Q: What is the target, and where does the binder sit on it?

A: The target is a CinA C-terminal domain-containing protein, possibly just one domain of it. The site is a beta strand with its neighbouring helices and loops. Every structure and every change in binding described here is predicted, not measured.

Q: The binder is a nanobody, and each chain is numbered sequentially, without an antibody scheme.

Target: MLDVPAALIAQMGSVSEEVAGAMATGALGSSNAHVAVSTTGIAGPTGAVPGKPVGTVCFGWANADTVHTERLVFSGDRRAVREQTVIHALQGLLRFIN

Starting binder: QVQLQESGGGLVQAGGSLRLSCAVSGSFDSILLMDWYRQAPGKQRELVASLTRDGSTNYADSVKGRFTITRDNAKNTVYLQMNSLKPEDTAVYYCHAIAEFEGGALLLLAYWGQGTQVTVSS

The two are predicted to dock like this:
């Protein structure tokens, strides 16, 4: 299990850098992986809330020593948002390990 | 859980060939992407070849036409066939995998093997 605190989700929302960081840390801790990456976002067409438009995606990258998070807003439809999310997550894994 | 074990490295003369193997134990079906990286002394790791679950491949410009990445699903193994080897290919070669955590595409895990040395003599 990821061990993401329910209070964190309630306070920050499931689409947040804080939740993304906690998910990456939790996945790393529940596995024998060297790095974990998490994403949580609003791919659309609906799901926007104040301050988080459709296209908002939060990322977490974690290794044994550090956690890095990021928030981006991607353009395009649901498919484009999802594709950009995967590409960005993978690019971040490469930069994170170097 | 996923574990990667490389084999097939060694010493070879320039112009020769080697085939590297990366045996996967654990959840092979969770793997989305298998890569080979290499690291020469004093340099950062660099991507050599990639293979997605759907069969798409990508290669670094320095190895295109010489190296081929393939997969044998029956043996849970990914291969790197290296032909026309050059001294510049001398490096530790690492197998790398990106897997889904618990079947979810929102959460990805990265795994590395221990590496296998390839030395190409001139």
């Amino acid at each position: 299990m990821l061990d993401v605190p329910a209070a964190l989700i309630a306070q920050m929302g499931s689409v947040s850098e804080e939740v993304a960081g906690a998910m990456a840390t939790g996945a790393l801790g529940s596995s024998n992986a060297h790095v974990a990456v998490s994403t949580t976002g609003i791919a659309g067409p609906t799901g926007a809330v104040p301050g988080k438009p459709v296209g908002t995606v939060c990322f977490g990258w974690a290794n044994a020593d550090t956690v890095h998070t990021e928030r981006l807003v991607f353009s395009g439809d649901r498919r484009a948002v999802r594709e950009q999310t995967v590409i960005h997550a993978l690019q971040g894994l490469l930069r994170f390990i170097n | 859980q996923v574990q990667l074990q490389e084999s097939g490295g060694g010493l070879v003369q320039a112009g020769g060939s080697l085939r590297l193997s990366c045996a996967v134990s654990g959840s092979f079906d969770s793997i989305l992407l298998m890569d080979w990286y290499r690291q020469a002394p004093g340099k950062q790791r660099e991507l050599v070849a990639s293979l997605t679950r759907d069969g798409s491949t990508n290669y670094a410009d320095s190895v295109k036409g010489r190296f081929t990445i393939t997969r044998d699903n029956a043996k849970n193994t990914v291969y790197l066939q290296m032909n026309s080897l050059k001294p510049e290919d001398t490096a530790v070669y690492y197998c790398h995998a990106i897997a889904e955590f618990e079947g979810g595409a929102l959460l990805l895990l990265a795994y590395w093997g221990q590496g296998t040395q390839v030395t190409v003599s001139s």

How do they meet?

A: Binder Leu106, Leu108 and Ala110, in the CDR3 loop, form backbone hydrogen bonds along the target strand from His34 to Thr39. Each trial is compared with the parent, the best design so far.

Q: Does the replacement L107I push affinity up or down?

A: Up, by prediction, so this becomes the parent. Ile107 keeps the leucine's contacts with target Leu2, Met23 and Ser38 and adds Ala27. Branching nearer the backbone probably fits this mostly nonpolar patch better.

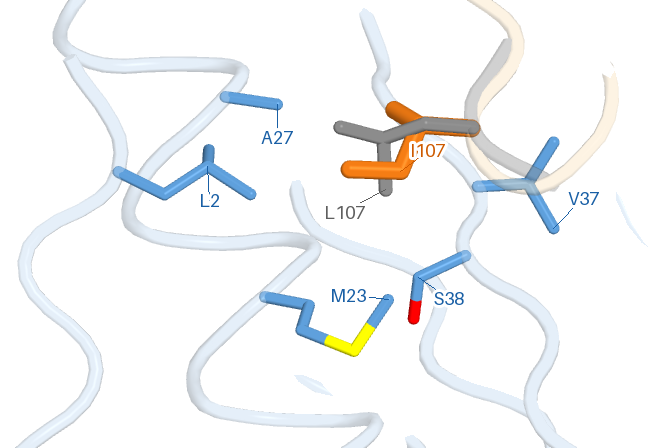
L107I beside target Leu2, Met23, Ala27 and Ser38, with the old side chain gray, the new one orange and target residues blue. Dashes in these pictures mark polar contacts in a single prediction; the description keeps to bonds found in a majority of the models.

Q: Is it true that Y111H binds more poorly than the parent?

A: Yes, predicted binding is weaker, and the parent stays. Tyr111 lies against target Asn32 and Ala33, whereas the histidine variant cannot be placed reliably. The smaller, more polar ring may cover that loop less well.

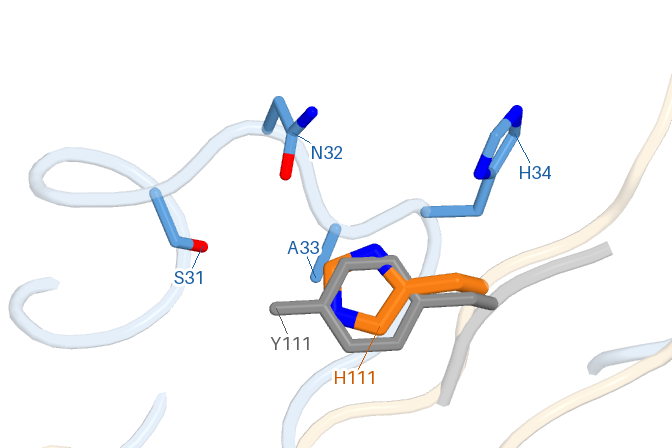
Y111H near target Asn32 and Ala33.

Q: Should A110E bind worse than the parent?

A: Yes, it is predicted to, and it is dropped. Ala110 hydrogen-bonds to the backbone of target His34 and Val35 and touches Val35. Glutamate leaves the binding geometry uncertain, plausibly because it brings bulk and charge into a tight, nonpolar space.

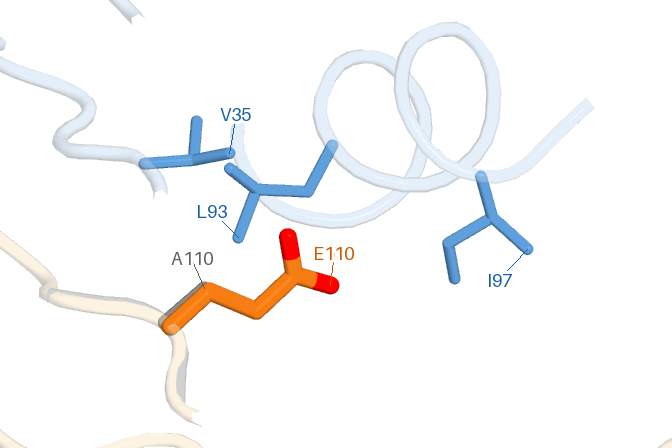
A110E with target Val35, Leu93 and Ile97.

Q: How does L109N rank against the parent?

A: Far below it in predicted binding, so leucine stays. Leu109 rests on target Ala27, Ala33 and Ala36, while the variant yields no dependable arrangement. Alanine side chains offer an amide no hydrogen bonds, which may explain the loss.

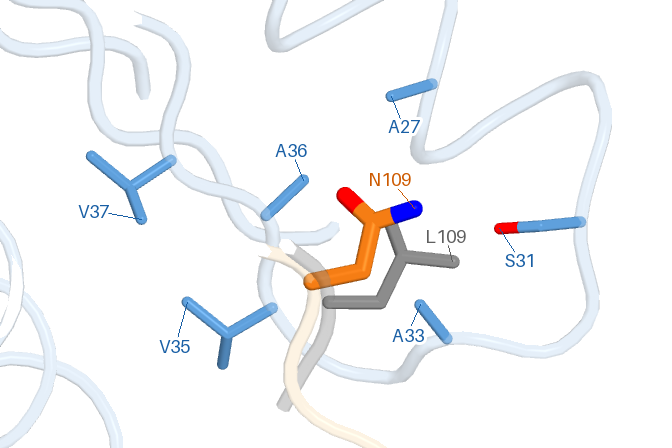
L109N among target Ala27, Ala33 and Ala36.

Q: Does L106Y tighten or loosen the complex?

A: Neither; modelled binding is about the same, and the parent stays. Tyr106 keeps the backbone pairing with target Thr39 but loses a further hydrogen bond to it. That pairing needs no particular side chain, perhaps explaining the tolerance.

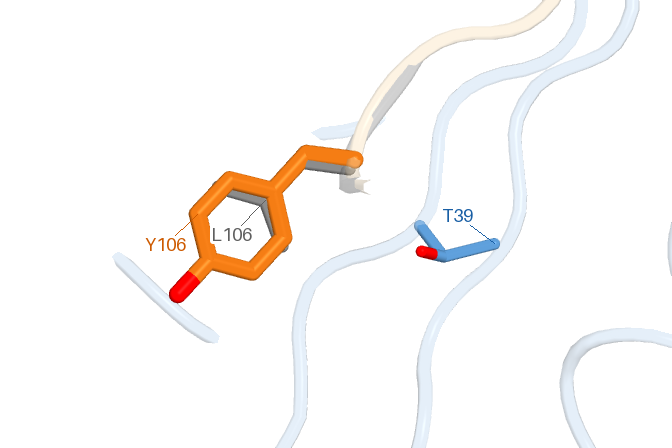
L106Y next to target Thr39.

Q: Is I98K a help, a hindrance or neither?

A: Neither, by prediction, and it is not kept. Ile98 touches target Leu90, and lysine touches both Leu90 and Leu93. Its hydrocarbon stem may stand in for isoleucine.

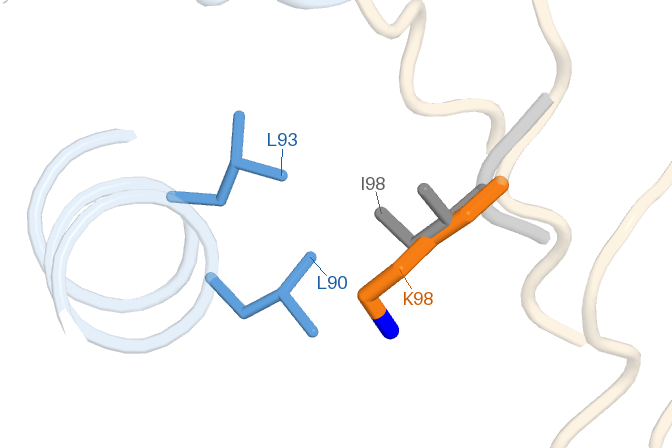
I98K beside target Leu90 and Leu93.

Q: Does L106I/A110S move affinity up or down?

A: Down, in the model, so the pair is dropped. Both positions keep their backbone bonds, and Ser110 adds target Leu93 to its contacts. However, binder Tyr37 loses target Ile97, and binder Leu109 loses target Ala27. A hydroxyl may suit the nonpolar surroundings poorly, but neither replacement is tested alone.

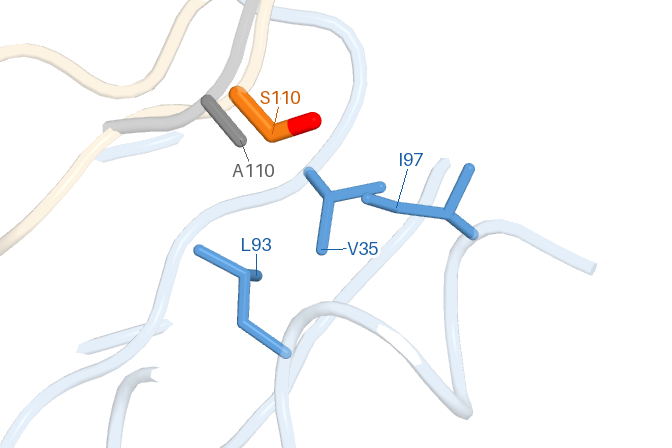
A110S with target Val35, Leu93 and Ile97.

Q: Is I98V a poorer binder than the parent?

A: No, it is predicted to bind more strongly and is carried forward. Valine, one carbon smaller, touches target Leu90 as isoleucine does, and binder Gln44 gains contact with target Asn98. The local contacts do not explain the improvement.

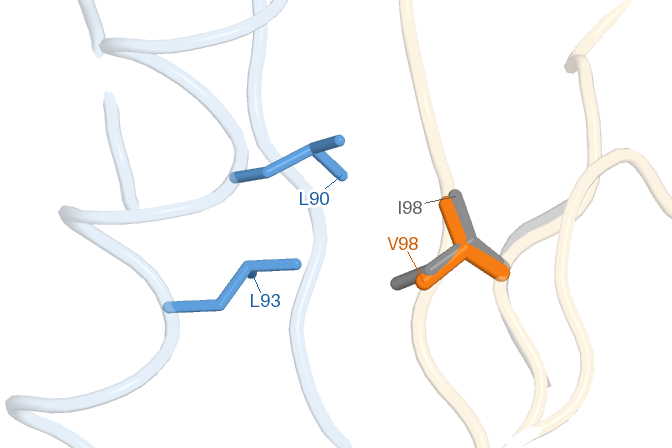
I98V beside target Leu90 and Leu93.

Q: Should we expect A105P/L106I to bind worse than the parent?

A: No, predicted binding is far better, making this the parent. Ala105 only grazes target Met23 and Thr39, whereas proline settles against Met23. Ile106 keeps the hydrogen bonds to target Thr39 and shifts its packing from there to Val86. Binder Leu32 also reaches target Val86, and binder His96 gains a hydrogen bond to target His34 and contact with Ile97, though binder Gln44, Arg45 and Phe101 lose contacts.

Proline restricts the backbone and isoleucine favors strands, so together they may steady the loop for pairing. Their shares cannot be separated.

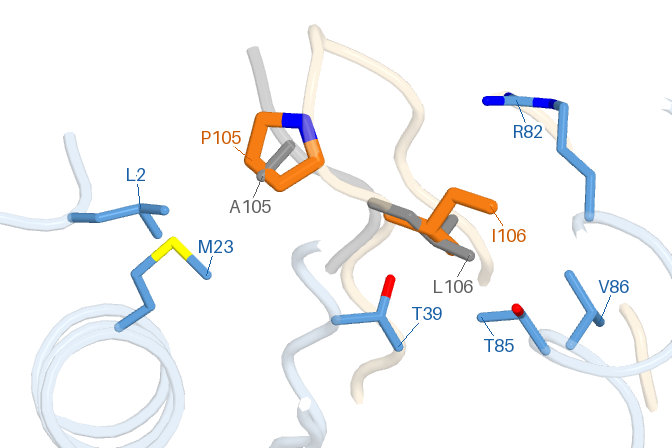
A105P/L106I with target Met23, Thr39 and Val86.

Q: Where does L109N rank against this parent?

A: Far below it again in computed binding, and it is discarded. Leu109 still covers target Ala27, Ala33 and Ala36, and asparagine again gives no trustworthy complex. The intervening replacements apparently cannot compensate for a polar group here.

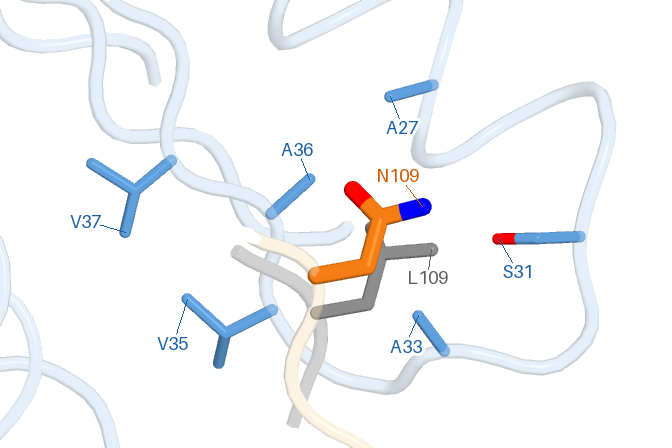
L109N near target Ala27, Ala33 and Ala36.

Q: Does L33P, in CDR1, tighten or loosen the complex?

A: Neither; predicted binding is comparable, so leucine stays. Binder Leu33 touches target Leu94, while proline touches Leu90 instead. Binder Leu32 moves from target Val86 to Leu90. These exchanges of nonpolar contacts may roughly cancel.

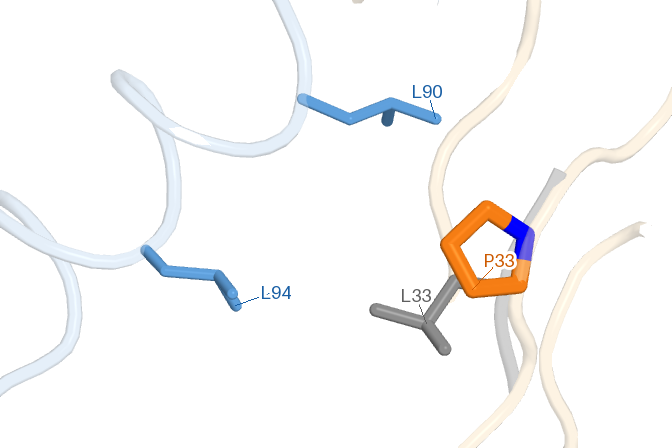
L33P beside target Leu90 and Leu94.

Q: What is the verdict on L108Y: help, hindrance or neither?

A: A hindrance, by prediction, and it is not kept. Tyrosine retains the backbone bond to target Val37 and contacts with Ala89 and Leu90, but leans on Val86 instead of Val37. Despite gains elsewhere, binder Leu32 loses target Val86, and binder His96 loses target His34 and Ile97. The ring may be too bulky for the space between strand and helix.

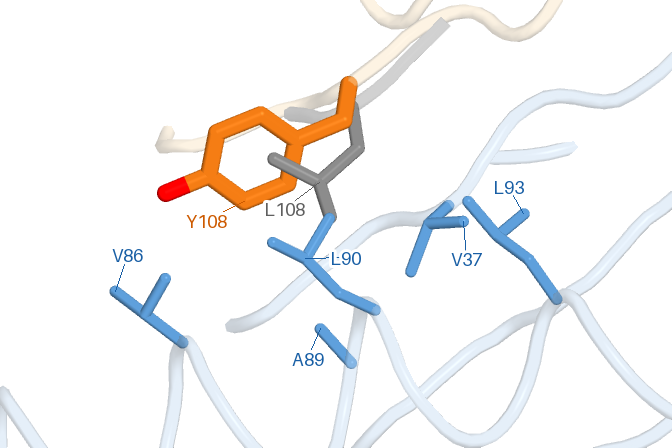
L108Y among target Val37, Val86, Ala89 and Leu90.

Q: Does H96Y/I107M send affinity up or down?

A: Up, as computed, and both are carried forward. Tyr96 keeps contact with target Ile97 but gives up histidine's hydrogen bond and packing with target His34. Met107 touches target Ala27, where this parent's isoleucine touches Leu2 and Ser38. Among other shifts, binder Gln1 trades a hydrogen bond to target Ser30 for one to Asn32, and the backbone of binder Arg45 bonds to target Asn98. Both new side chains plausibly suit their nonpolar partners, but neither can be credited alone.

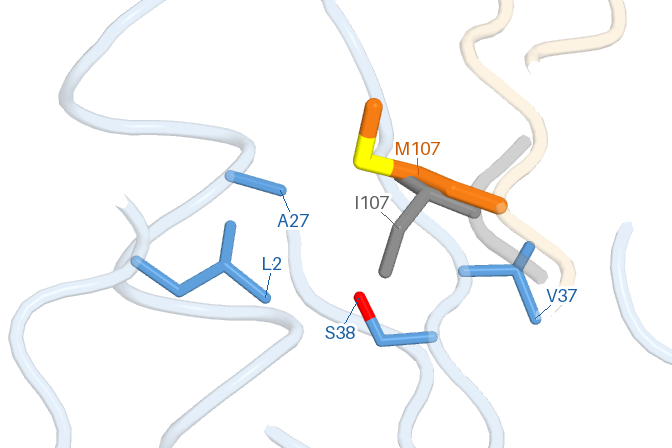
I107M with target Leu2, Ala27 and Ser38.

Q: Is it true that Y96D/L108V binds more poorly than the parent?

A: Yes, far more poorly in the prediction, so the parent stays. Tyr96 rests on target Ile97, and Leu108 spans target Val37, Ala89 and Leu90. The variant has no reliable placement. A charge beside a nonpolar surface, a shortened hydrophobic side chain, or both could be responsible.

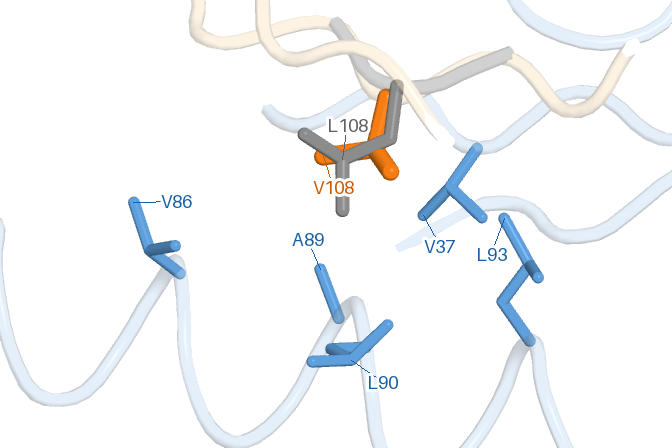
L108V among target Val37, Ala89 and Leu90.

Q: Should A110G bind worse than the parent?

A: Yes, far worse by prediction, and alanine stays. Glycine keeps the backbone bonds to target His34 and Val35 but loses alanine's contact with target Leu93. Binder Leu33 also replaces Leu32 against target Leu90. Removing the methyl probably leaves a gap and makes the strand more flexible.

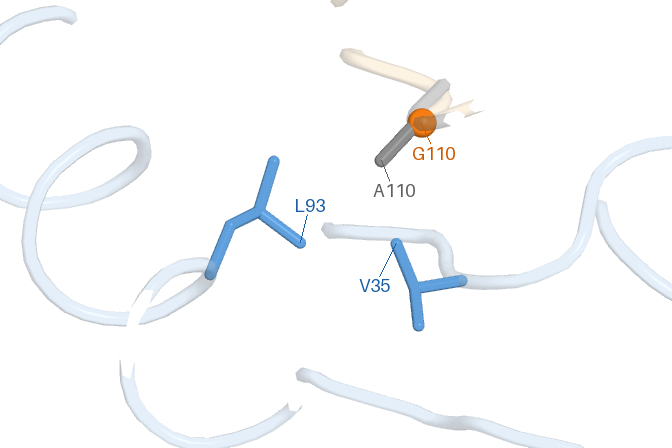
A110G beside target Val35 and Leu93.

Q: How does P105M/I106T rank against the parent?

A: Below it in modelled binding, so the pair is dropped. Met105 trades proline's contact with target Met23 for Val86 and a backbone hydrogen bond to Thr39. Thr106 keeps only the backbone pairing with target Thr39, losing isoleucine's further bond there and its packing against target Arg82, Thr85 and Val86. Binder Leu108 also loses target Ala89. Reduced rigidity and reduced nonpolar coverage are both plausible causes.

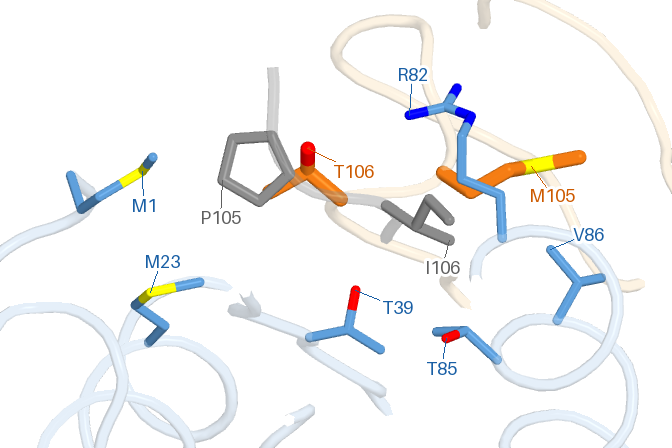
P105M/I106T with target Met23, Thr39, Arg82, Thr85 and Val86.

Q: Does L109I tighten or loosen the complex?

A: It loosens the modelled complex greatly, and leucine stays. Both isomers touch target Ala33 and Ala36, so local contacts do not explain the drop. Elsewhere, binder Met107 gains target Leu2, while binder Gln1 loses a hydrogen bond and packing with target Asn32. The position may be sensitive to where the side chain branches.

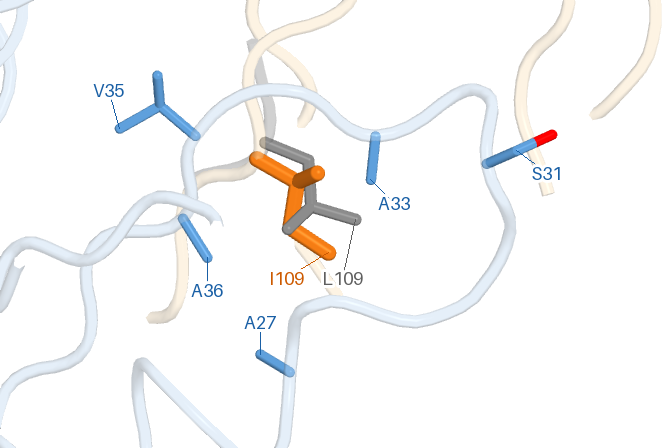
L109I near target Ala27, Ala33 and Ala36.

Q: Which design is best overall?

A: The one carrying H96Y/I98V/A105P/L106I/L107M relative to the start. It is predicted to bind far better than the starting binder, with a confidently modelled interface.

Final binder: QVQLQESGGGLVQAGGSLRLSCAVSGSFDSILLMDWYRQAPGKQRELVASLTRDGSTNYADSVKGRFTITRDNAKNTVYLQMNSLKPEDTAVYYCYAVAEFEGGPIMLLAYWGQGTQVTVSS

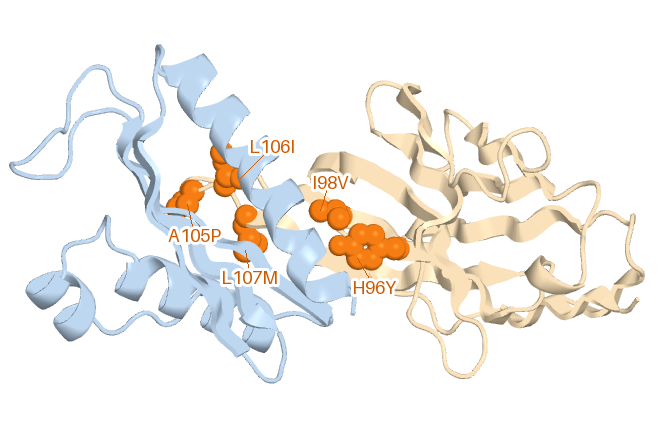
The whole final complex, with the target pale blue, the binder pale orange and side chains that differ from the start as orange spheres.

Q: What does this target want from a binder?

A: The predictions favor a CDR3 that pairs with the target strand through the backbones of binder positions 106, 108 and 110, with closely fitting nonpolar side chains. On one side, binder Ile106, Leu108 and Ala110 meet the target helix around Val86, Leu90 and Leu93. On the other, binder Leu109 covers target Ala33 and Ala36, with isoleucine or methionine at binder position 107. Valine is favored at binder position 98, while Pro105 with Ile106, and Tyr96 with Met107, are supported only as pairs. Binder Tyr111 and Gln1 meet the target loop at Asn32.

The predictions disfavor asparagine or even isoleucine at binder position 109, glycine or glutamate at 110, tyrosine at 108 and histidine at 111. The pairs that introduce Asp96, Thr106 or Ser110 into the binder also fare worse. Along the paired strand, shape appears to matter alongside hydrophobicity.